# Minibinder mutations at the surface of a bacterial ABC transporter ATP-binding protein

The target was a bacterial ABC transporter ATP-binding protein.

Target sequence: MSEKSVTPIIDVRELRKIYFLEKIQVKGINNVSFQIYPGDFISIMGPSGSGKSTLMNILGCLDAPTSGQYFLEQEEVSHLKENQLATIRNRKIGFVFQNFNLLPKLNAFQNVELPLLYAGIPKTIRREMVNSLLEKVGLSQRKYHRPNQLSGGQIQRVAIARALANNPSIILADEPTGNLDSRSGEEVMEVFQKLNEQGKTIILVTHEQDIAFHSKRILRFRDGQLEKEEHVDTPRKAEDFLQSAKETLEAS

Starting binder sequence: MSTELKYFLFQFGLSYEDVKEAIKKFEDEEVVEALANEYMEALGFDDEEDKEIFREIFRFIIAEIR

The predicted pose of the binder on its target:
Amino acid sequence: MSEKSVTPIIDVRELRKIYFLEKIQVKGINNVSFQIYPGDFISIMGPSGSGKSTLMNILGCLDAPTSGQYFLEQEEVSHLKENQLATIRNRKIGFVFQNFNLLPKLNAFQNVELPLLYAGIPKTIRREMVNSLLEKVGLSQRKYHRPNQLSGGQIQRVAIARALANNPSIILADEPTGNLDSRSGEEVMEVFQKLNEQGKTIILVTHEQDIAFHSKRILRFRDGQLEKEEHVDTPRKAEDFLQSAKETLEAS
Amino acid sequence: MSTELKYFLFQFGLSYEDVKEAIKKFEDEEVVEALANEYMEALGFDDEEDKEIFREIFRFIIAEIR
Repeated sequence: MSEKSVTPIIDVRELRKIYFLEKIQVKGINNVSFQIYPGDFISIMGPSGSGKSTLMNILGCLDAPTSGQYFLEQEEVSHLKENQLATIRNRKIGFVFQNFNLLPKLNAFQNVELPLLYAGIPKTIRREMVNSLLEKVGLSQRKYHRPNQLSGGQIQRVAIARALANNPSIILADEPTGNLDSRSGEEVMEVFQKLNEQGKTIILVTHEQDIAFHSKRILRFRDGQLEKEEHVDTPRKAEDFLQSAKETLEAS
Repeated sequence: MSTELKYFLFQFGLSYEDVKEAIKKFEDEEVVEALANEYMEALGFDDEEDKEIFREIFRFIIAEIR
């Protein structure tokens, strides 16, 4: 019996996304195949126009491929109807966006609560779950603050807590540090690395090389194709950066 | 359409075109109330605090469409 038999959590086969403009076809994704396994921490990188954003949208079930197959937890999702996709997004996929996308009139607790509301979870159970999630991201003392009372790094950690709410199979992060200074960005990356150490599968889209080297694998895209896969032997640890920065500040 | 707007529309099973057409025919708050009522009933909620959260979700979505 093979002990190397591991079932991928994401299986993408000959995936294509083509945009049609009258007489012109624009290929967003052109015949891409790869697998992601449980507990992976992967960065998707590439220049503008490489297809990384298109791929993010397809992996997140926010867009459908033109052809090919996409399996999430062994279920083919590439042909599903919108109401089925909405259920899959709510149950299986946690999203973290560059622009945070918190509802500005809701406090941090209420923003984290949103996926639980959609899932129909009763209020008393939601309260316990949200409190635990906010503690995981270090924001228990800020749960009733609105987004305008939080730093950009704190807002993004609320978004991570929201992404975790339904215990998703994967976390998809689209440029999650792109609007943050370097220290705040490392604080966000520390949360992702700790989640990955606990077994969460993390998929990060970024153009920032320093951020990508916090992951374990890098998928490099060019012209809508997977150009190269890299293994990161020694991922950069955000904890080490943050400890070093703290020591420098305290010495001055 | 931004990825963020796509997320909220798809999370709540809403069509961009259906919402866009609805706000042409009805006042925004009428659309908000109708959607909030629909989700409250579908999920079996009756708490006014939960309903206000749904109103804020749909107000956000409508504002992003405009």

All structures and outcomes were computed rather than measured, with each effect judged by comparing predicted interfaces.

## Lys6→Trp, Gln11→Trp and Phe45→Thr

In binder helix 1, Lys6 touched the target's Leu62 and paired with Asp63, while Gln11 contacted Asn90 and Tyr118. The binder's loop residue Phe45 lay against target Leu117 and Gly120. The variant was expected to be a weaker binder. It could not be placed reliably on the target, leaving the cause unclear.

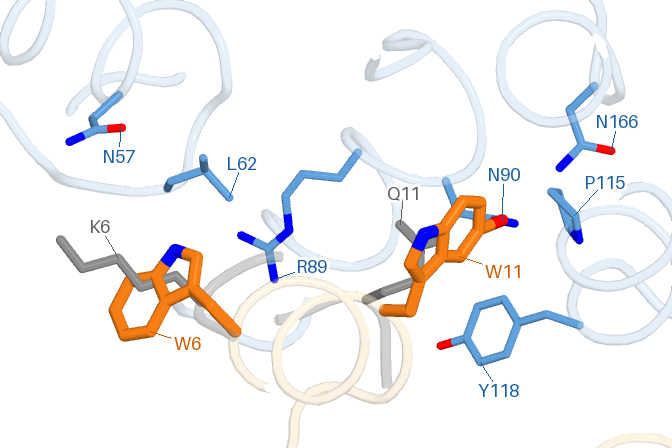
Gln11→Trp and Lys6→Trp near target Leu62, Asn90 and Tyr118, with old side chains gray, new ones orange and target residues blue. In every panel, a dashed line is a polar contact in that particular model; the text follows the consensus of the predictions, so the two can differ.

## Glu4→Trp and Ile57→Glu

Binder Glu4 rested on target Phe97 and Asn101, and Ile57, in binder helix 4, on target Leu103 and Leu114. These mutations were computed to be unfavorable. Trp4 kept both contacts, but Glu57 lost Leu114, plausibly because a carboxylate suits leucine neighbors poorly.

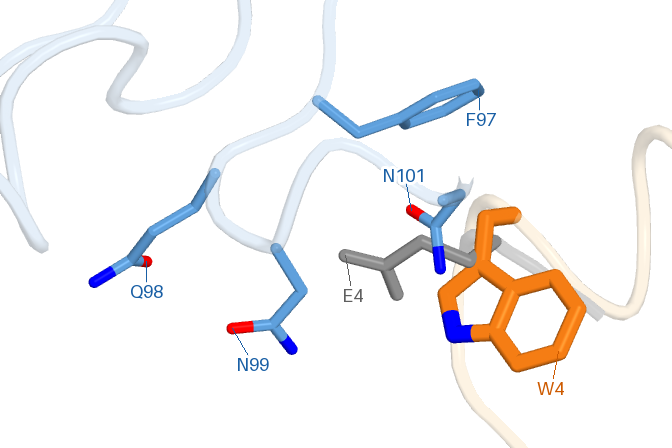
Glu4→Trp beside target Phe97 and Asn101.

## Glu4→Lys and Glu49→Val

This variant reversed the charge beside target Phe97 and Asn101 and replaced helix 4's Glu49, which formed a salt bridge with target Lys123. Binding was predicted to be weaker. Lys4 retained only Asn101, and uncharged Val49 merely grazed Lys123. Either loss could have mattered.

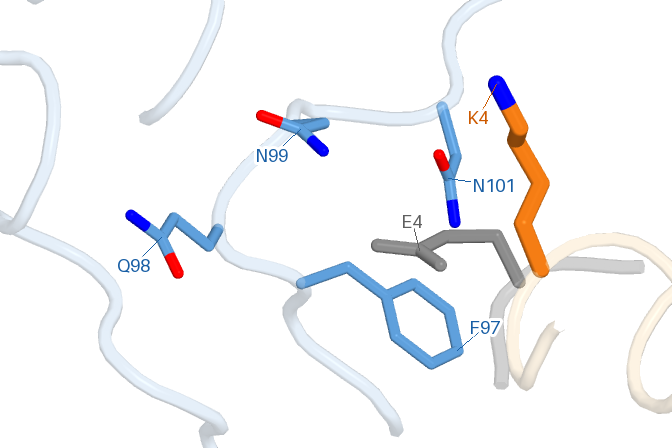
Glu4→Lys beside target Phe97 and Asn101.

## Phe10→Lys and Ile57→Leu

Binder Phe10 contacted target Leu62, Glu82 and Arg89, while Ile57 met the target's Leu103 and Leu114. The variant was predicted to bind more tightly, and both mutations were carried forward. Lys10 formed a salt bridge with Glu82, which may have outweighed repulsion from Arg89. Leu57 preserved both leucine contacts, and binder Phe12 and Ile53 gained target Leu114 and Gln110, respectively.

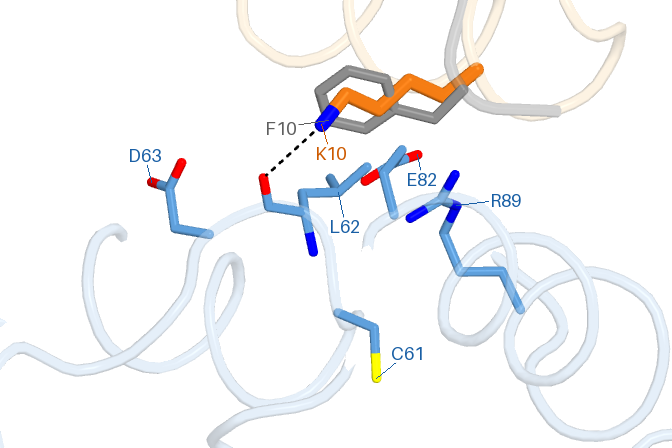
Phe10→Lys among target Leu62, Glu82 and Arg89.

## Lys6→Arg, Phe8→Tyr and Leu43→Met

Binder Lys6 paired with target Asp63, Phe8 skimmed target Asn101, Leu103 and Arg162, and helix 3's Leu43 leaned on target Tyr118. By the model, the variant was less likely to bind than the best design so far. Arg6 traded the salt bridge for target Leu62, and Met43 made only glancing contacts. Tyr8 reached target Leu114 while binder Phe12 lost it, so the gains perhaps only replaced better contacts.

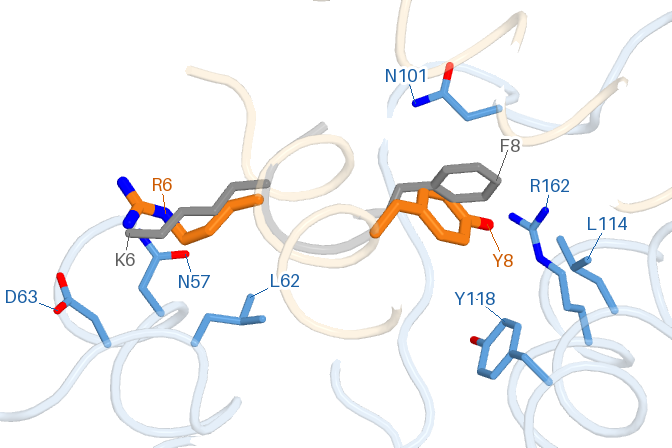
Lys6→Arg and Phe8→Tyr with target Leu62, Asp63 and Leu114.

## Asp50→Glu and Leu57→Ala

In binder helix 4, Asp50 touched target Leu117 and paired with Arg126, close to the like-charged Glu113. Binder Leu57 covered target Leu103 and Leu114. A weaker binder was expected from this pair. Glu50 kept the salt bridge, whereas Ala57 scarcely reached Leu103 and binder Phe12 lost Leu114. Reduced hydrophobic packing was the likelier cause.

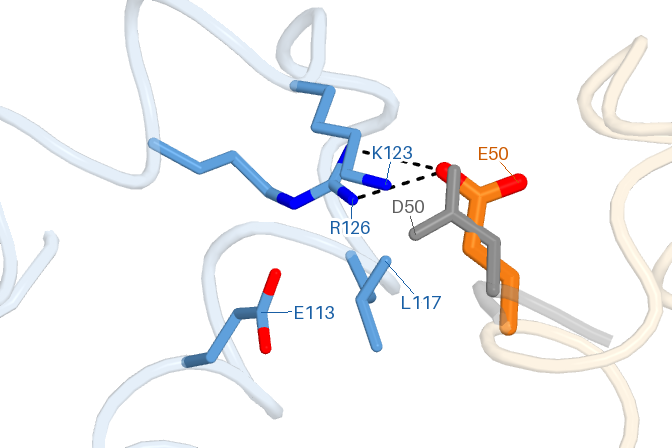
Asp50→Glu near target Glu113, Leu117 and Arg126.

## Tyr7→Ile and Asp50→Gln

Tyr7, in binder helix 1, sat against target Leu62, Phe95 and Phe97, and binder Asp50 paired with target Arg126. The mutations were computed to be strongly unfavorable. No dependable binding arrangement emerged, possibly because an aromatic contact and a charge pair were removed together.

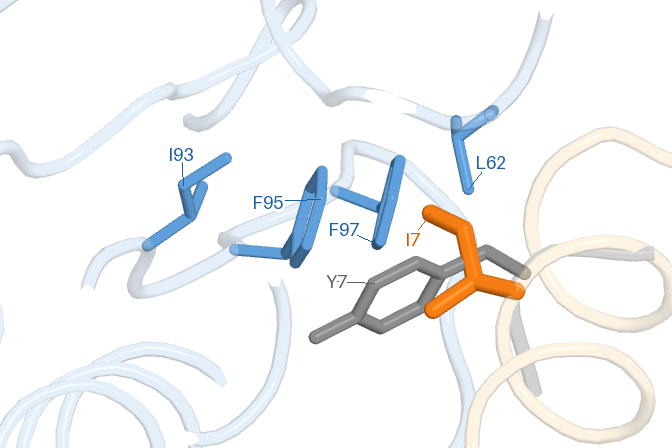
Tyr7→Ile at target Leu62, Phe95 and Phe97.

## Tyr7→Trp, Gln11→Ile and Asp50→Asn

Binder Tyr7 occupied that same hydrophobic patch, Gln11 brushed target Asn90 and Tyr118, and Asp50 paired with target Arg126. The variant was predicted to bind much more weakly. Trp7 added target Arg89 and Ile93, and Ile11 settled on Tyr118, but Asn50 offered Arg126 only a hydrogen bond. Binder Phe12, Tyr39 and Ile53 also lost contacts, suggesting that added bulk shifted the fit.

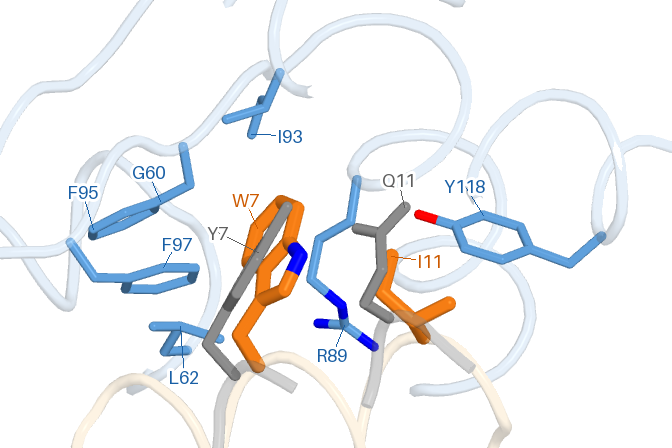
Tyr7→Trp and Gln11→Ile with target Arg89, Ile93, Phe95, Phe97 and Tyr118.

## Phe8→Val, Tyr39→Ile and Ile53→Met

Binder Phe8 made only faint contacts, helix 3's Tyr39 lay on target Tyr118, and helix 4's Ile53 touched target Leu106, Gln110 and Leu117. The model made this variant far less likely to bind. Val8 found target Phe100, and Met53 added target Glu113 and Leu114. However, Ile39 had no lasting contact and binder Phe12 lost Leu114, which may have cost more.

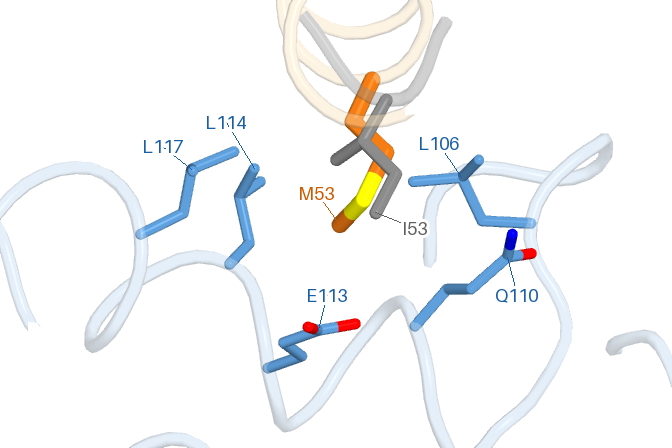
Ile53→Met among target Leu106, Gln110, Glu113, Leu114 and Leu117.

## Phe45→Val and Asp50→Tyr

Both original binder residues touched target Leu117, and Asp50 also paired with target Arg126. The variant was expected to be a much weaker binder. Its position on the target was uncertain, though a bulky, neutral ring might poorly replace a small acid beside arginine.

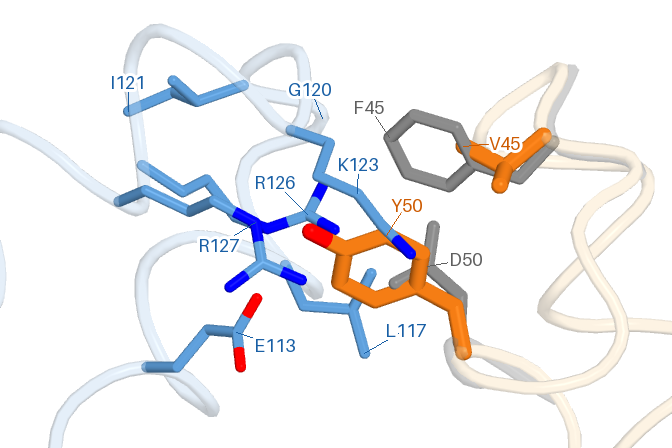
Asp50→Tyr and Phe45→Val near target Leu117, Gly120 and Arg126, with the variant laid onto the earlier design's pose.

## Glu49→Tyr and Leu57→Phe

Binder Glu49 formed salt bridges with target Lys123 and Arg127, and Leu57 contacted target Leu103 and Leu114. Predicted binding was essentially unchanged, and neither mutation was kept. Phe57 held both leucines. Tyr49 lay along target Gln110, Glu113 and Lys123 and hydrogen-bonded to Glu113, perhaps offsetting the lost charge pairs.

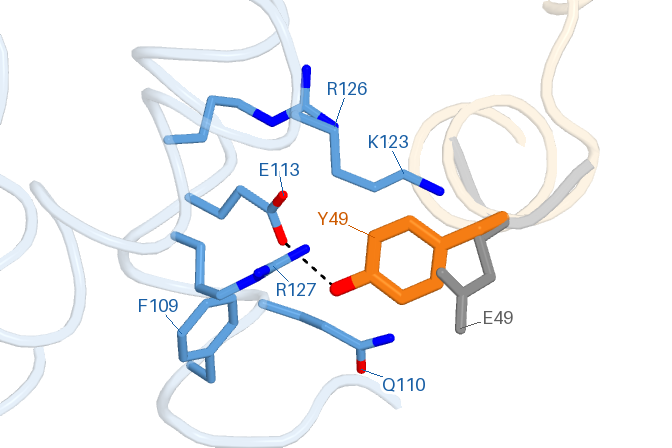
Glu49→Tyr near target Gln110, Glu113, Lys123 and Arg127.

## Gln11→Glu and Phe45→Asn

Binder Gln11 lightly touched target Asn90 and Tyr118, while Phe45 rested on target Leu117 and Gly120. This pair was computed to be favorable and was retained. Neither new residue made much contact, but binder Asp47 gained packing against target Lys123, and binder Phe54 replaced Leu43 on Tyr118. The loop may have settled differently, although the contacts gave no clear explanation.

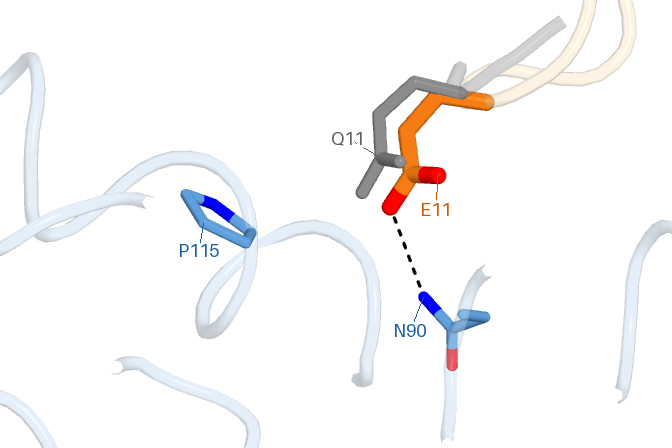
Gln11→Glu near target Asn90 and Pro115.

## Phe8→Met, Val19→Ile and Glu27→Pro

Binder Phe8 now touched target Leu103, whereas Val19 in helix 2 and Glu27 in a loop had no consistent target contacts. The variant was expected to be a stronger binder and became the best design so far. Met8 kept Leu103, and binder Leu43 gained target Leu117. Ile19 and Pro27 stayed off the interface, so any contribution was probably through the binder's fold.

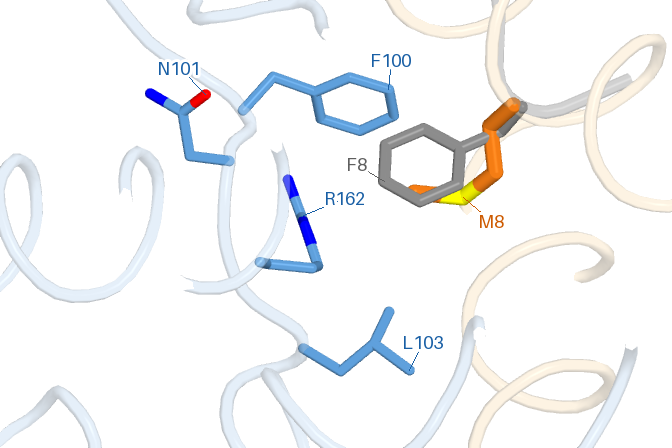
Phe8→Met near target Phe100 and Leu103.

## Met8→Phe and Tyr39→Lys

Binder Met8 contacted target Leu103, and Tyr39 contacted target Tyr118. With these mutations, the model found binding less likely. Lys39 stayed on Tyr118 and hydrogen-bonded to its backbone, but Phe8 left Leu103, and binder Leu43, Asp47 and Phe60 each lost a contact. Flexible methionine may have fitted better, though its effect was not isolated.

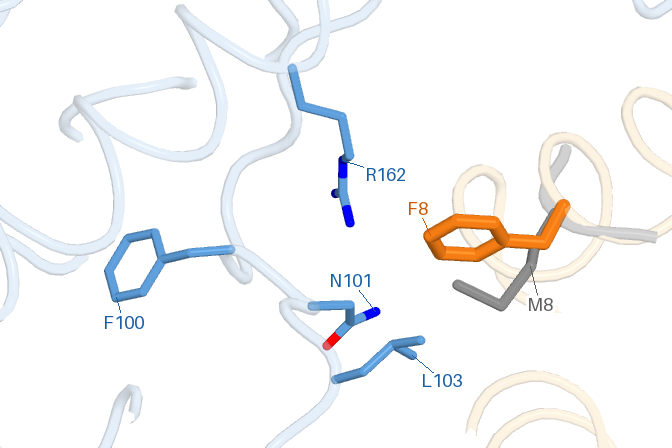
Met8→Phe near target Asn101, Leu103 and Arg162.

## Glu4→Met, Lys24→Glu and Phe60→Trp

Binder Glu4 touched target Phe97 and Phe100, Lys24 in helix 2 had no stable target contact, and helix 4's Phe60 spanned target Phe100, Leu103 and Pro104. The variant was predicted to bind more weakly. Glu24 remained off the interface, Met4 kept only Phe97, and Trp60 only Leu103. The larger ring possibly fitted this target loop less well.

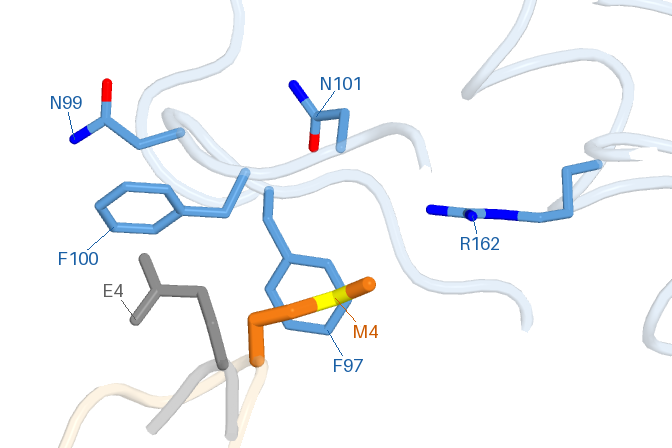
Glu4→Met near target Phe97 and Phe100.

## Glu4→Met, Lys6→Leu and Phe60→Trp

The same mutations at binder Glu4 and Phe60, both neighbors of target Phe100, were combined with replacement of Lys6, which by now only grazed target Leu62. The combination was computed to be unfavorable. Met4 touched target Phe100 and Asn101, Leu6 made no steady contact, and Trp60 again held only Leu103. The repeated result cast suspicion on the shared mutations without separating them.

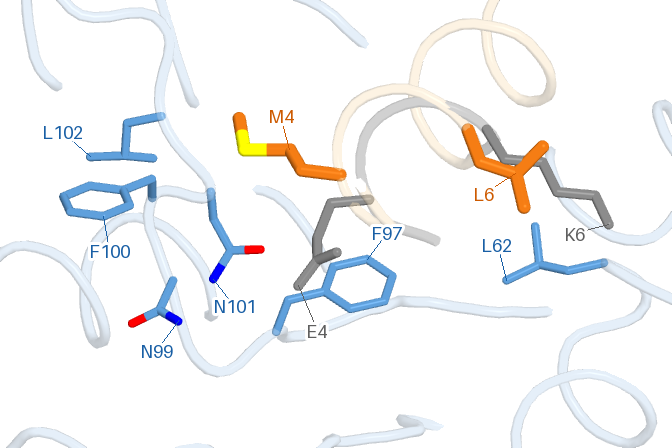
Glu4→Met and Lys6→Leu with target Leu62, Phe100 and Asn101.

## The resulting design

The best design carried Phe8→Met, Phe10→Lys, Gln11→Glu, Val19→Ile, Glu27→Pro, Phe45→Asn and Ile57→Leu. It was predicted to bind far more tightly than the starting design, with a confidently modelled interface.

Final binder sequence: MSTELKYMLKEFGLSYEDIKEAIKKFPDEEVVEALANEYMEALGNDDEEDKEIFRELFRFIIAEIR

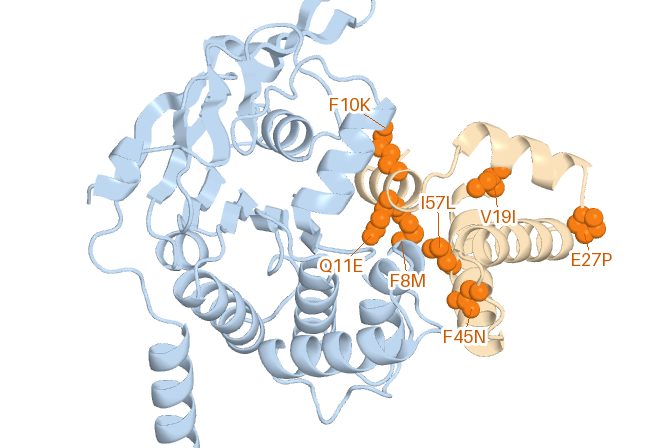
The final complex, with the target pale blue, the binder pale orange and side chains that differ from the start as orange spheres.

## What the predictions favored

The predictions favored a hydrophobic center. Binder Tyr7 covered target Leu62, Phe95 and Phe97, while Met8, Leu57 and Phe60 gathered around target Leu103. Binder Phe12, Tyr39, Leu43, Ile53 and Phe54 shared the target helix bearing Leu114, Leu117 and Tyr118. Position 57 suited a sizeable nonpolar side chain, with leucine retained and phenylalanine apparently tolerated.

Complementary charges flanked this center: binder Lys10 against target Glu82, Asp47 and Glu49 against Lys123, and Asp50 against Arg126. Positions 11 and 45 accepted polar residues with little direct contact.

Because mutations always came in groups, the cautions are tentative. The predictions argued against alanine or glutamate at binder position 57, tryptophan at 60, and replacing Glu4, Tyr7, Tyr39 or Asp50. They also disfavored variants that gained contacts at one position while loosening established packing elsewhere.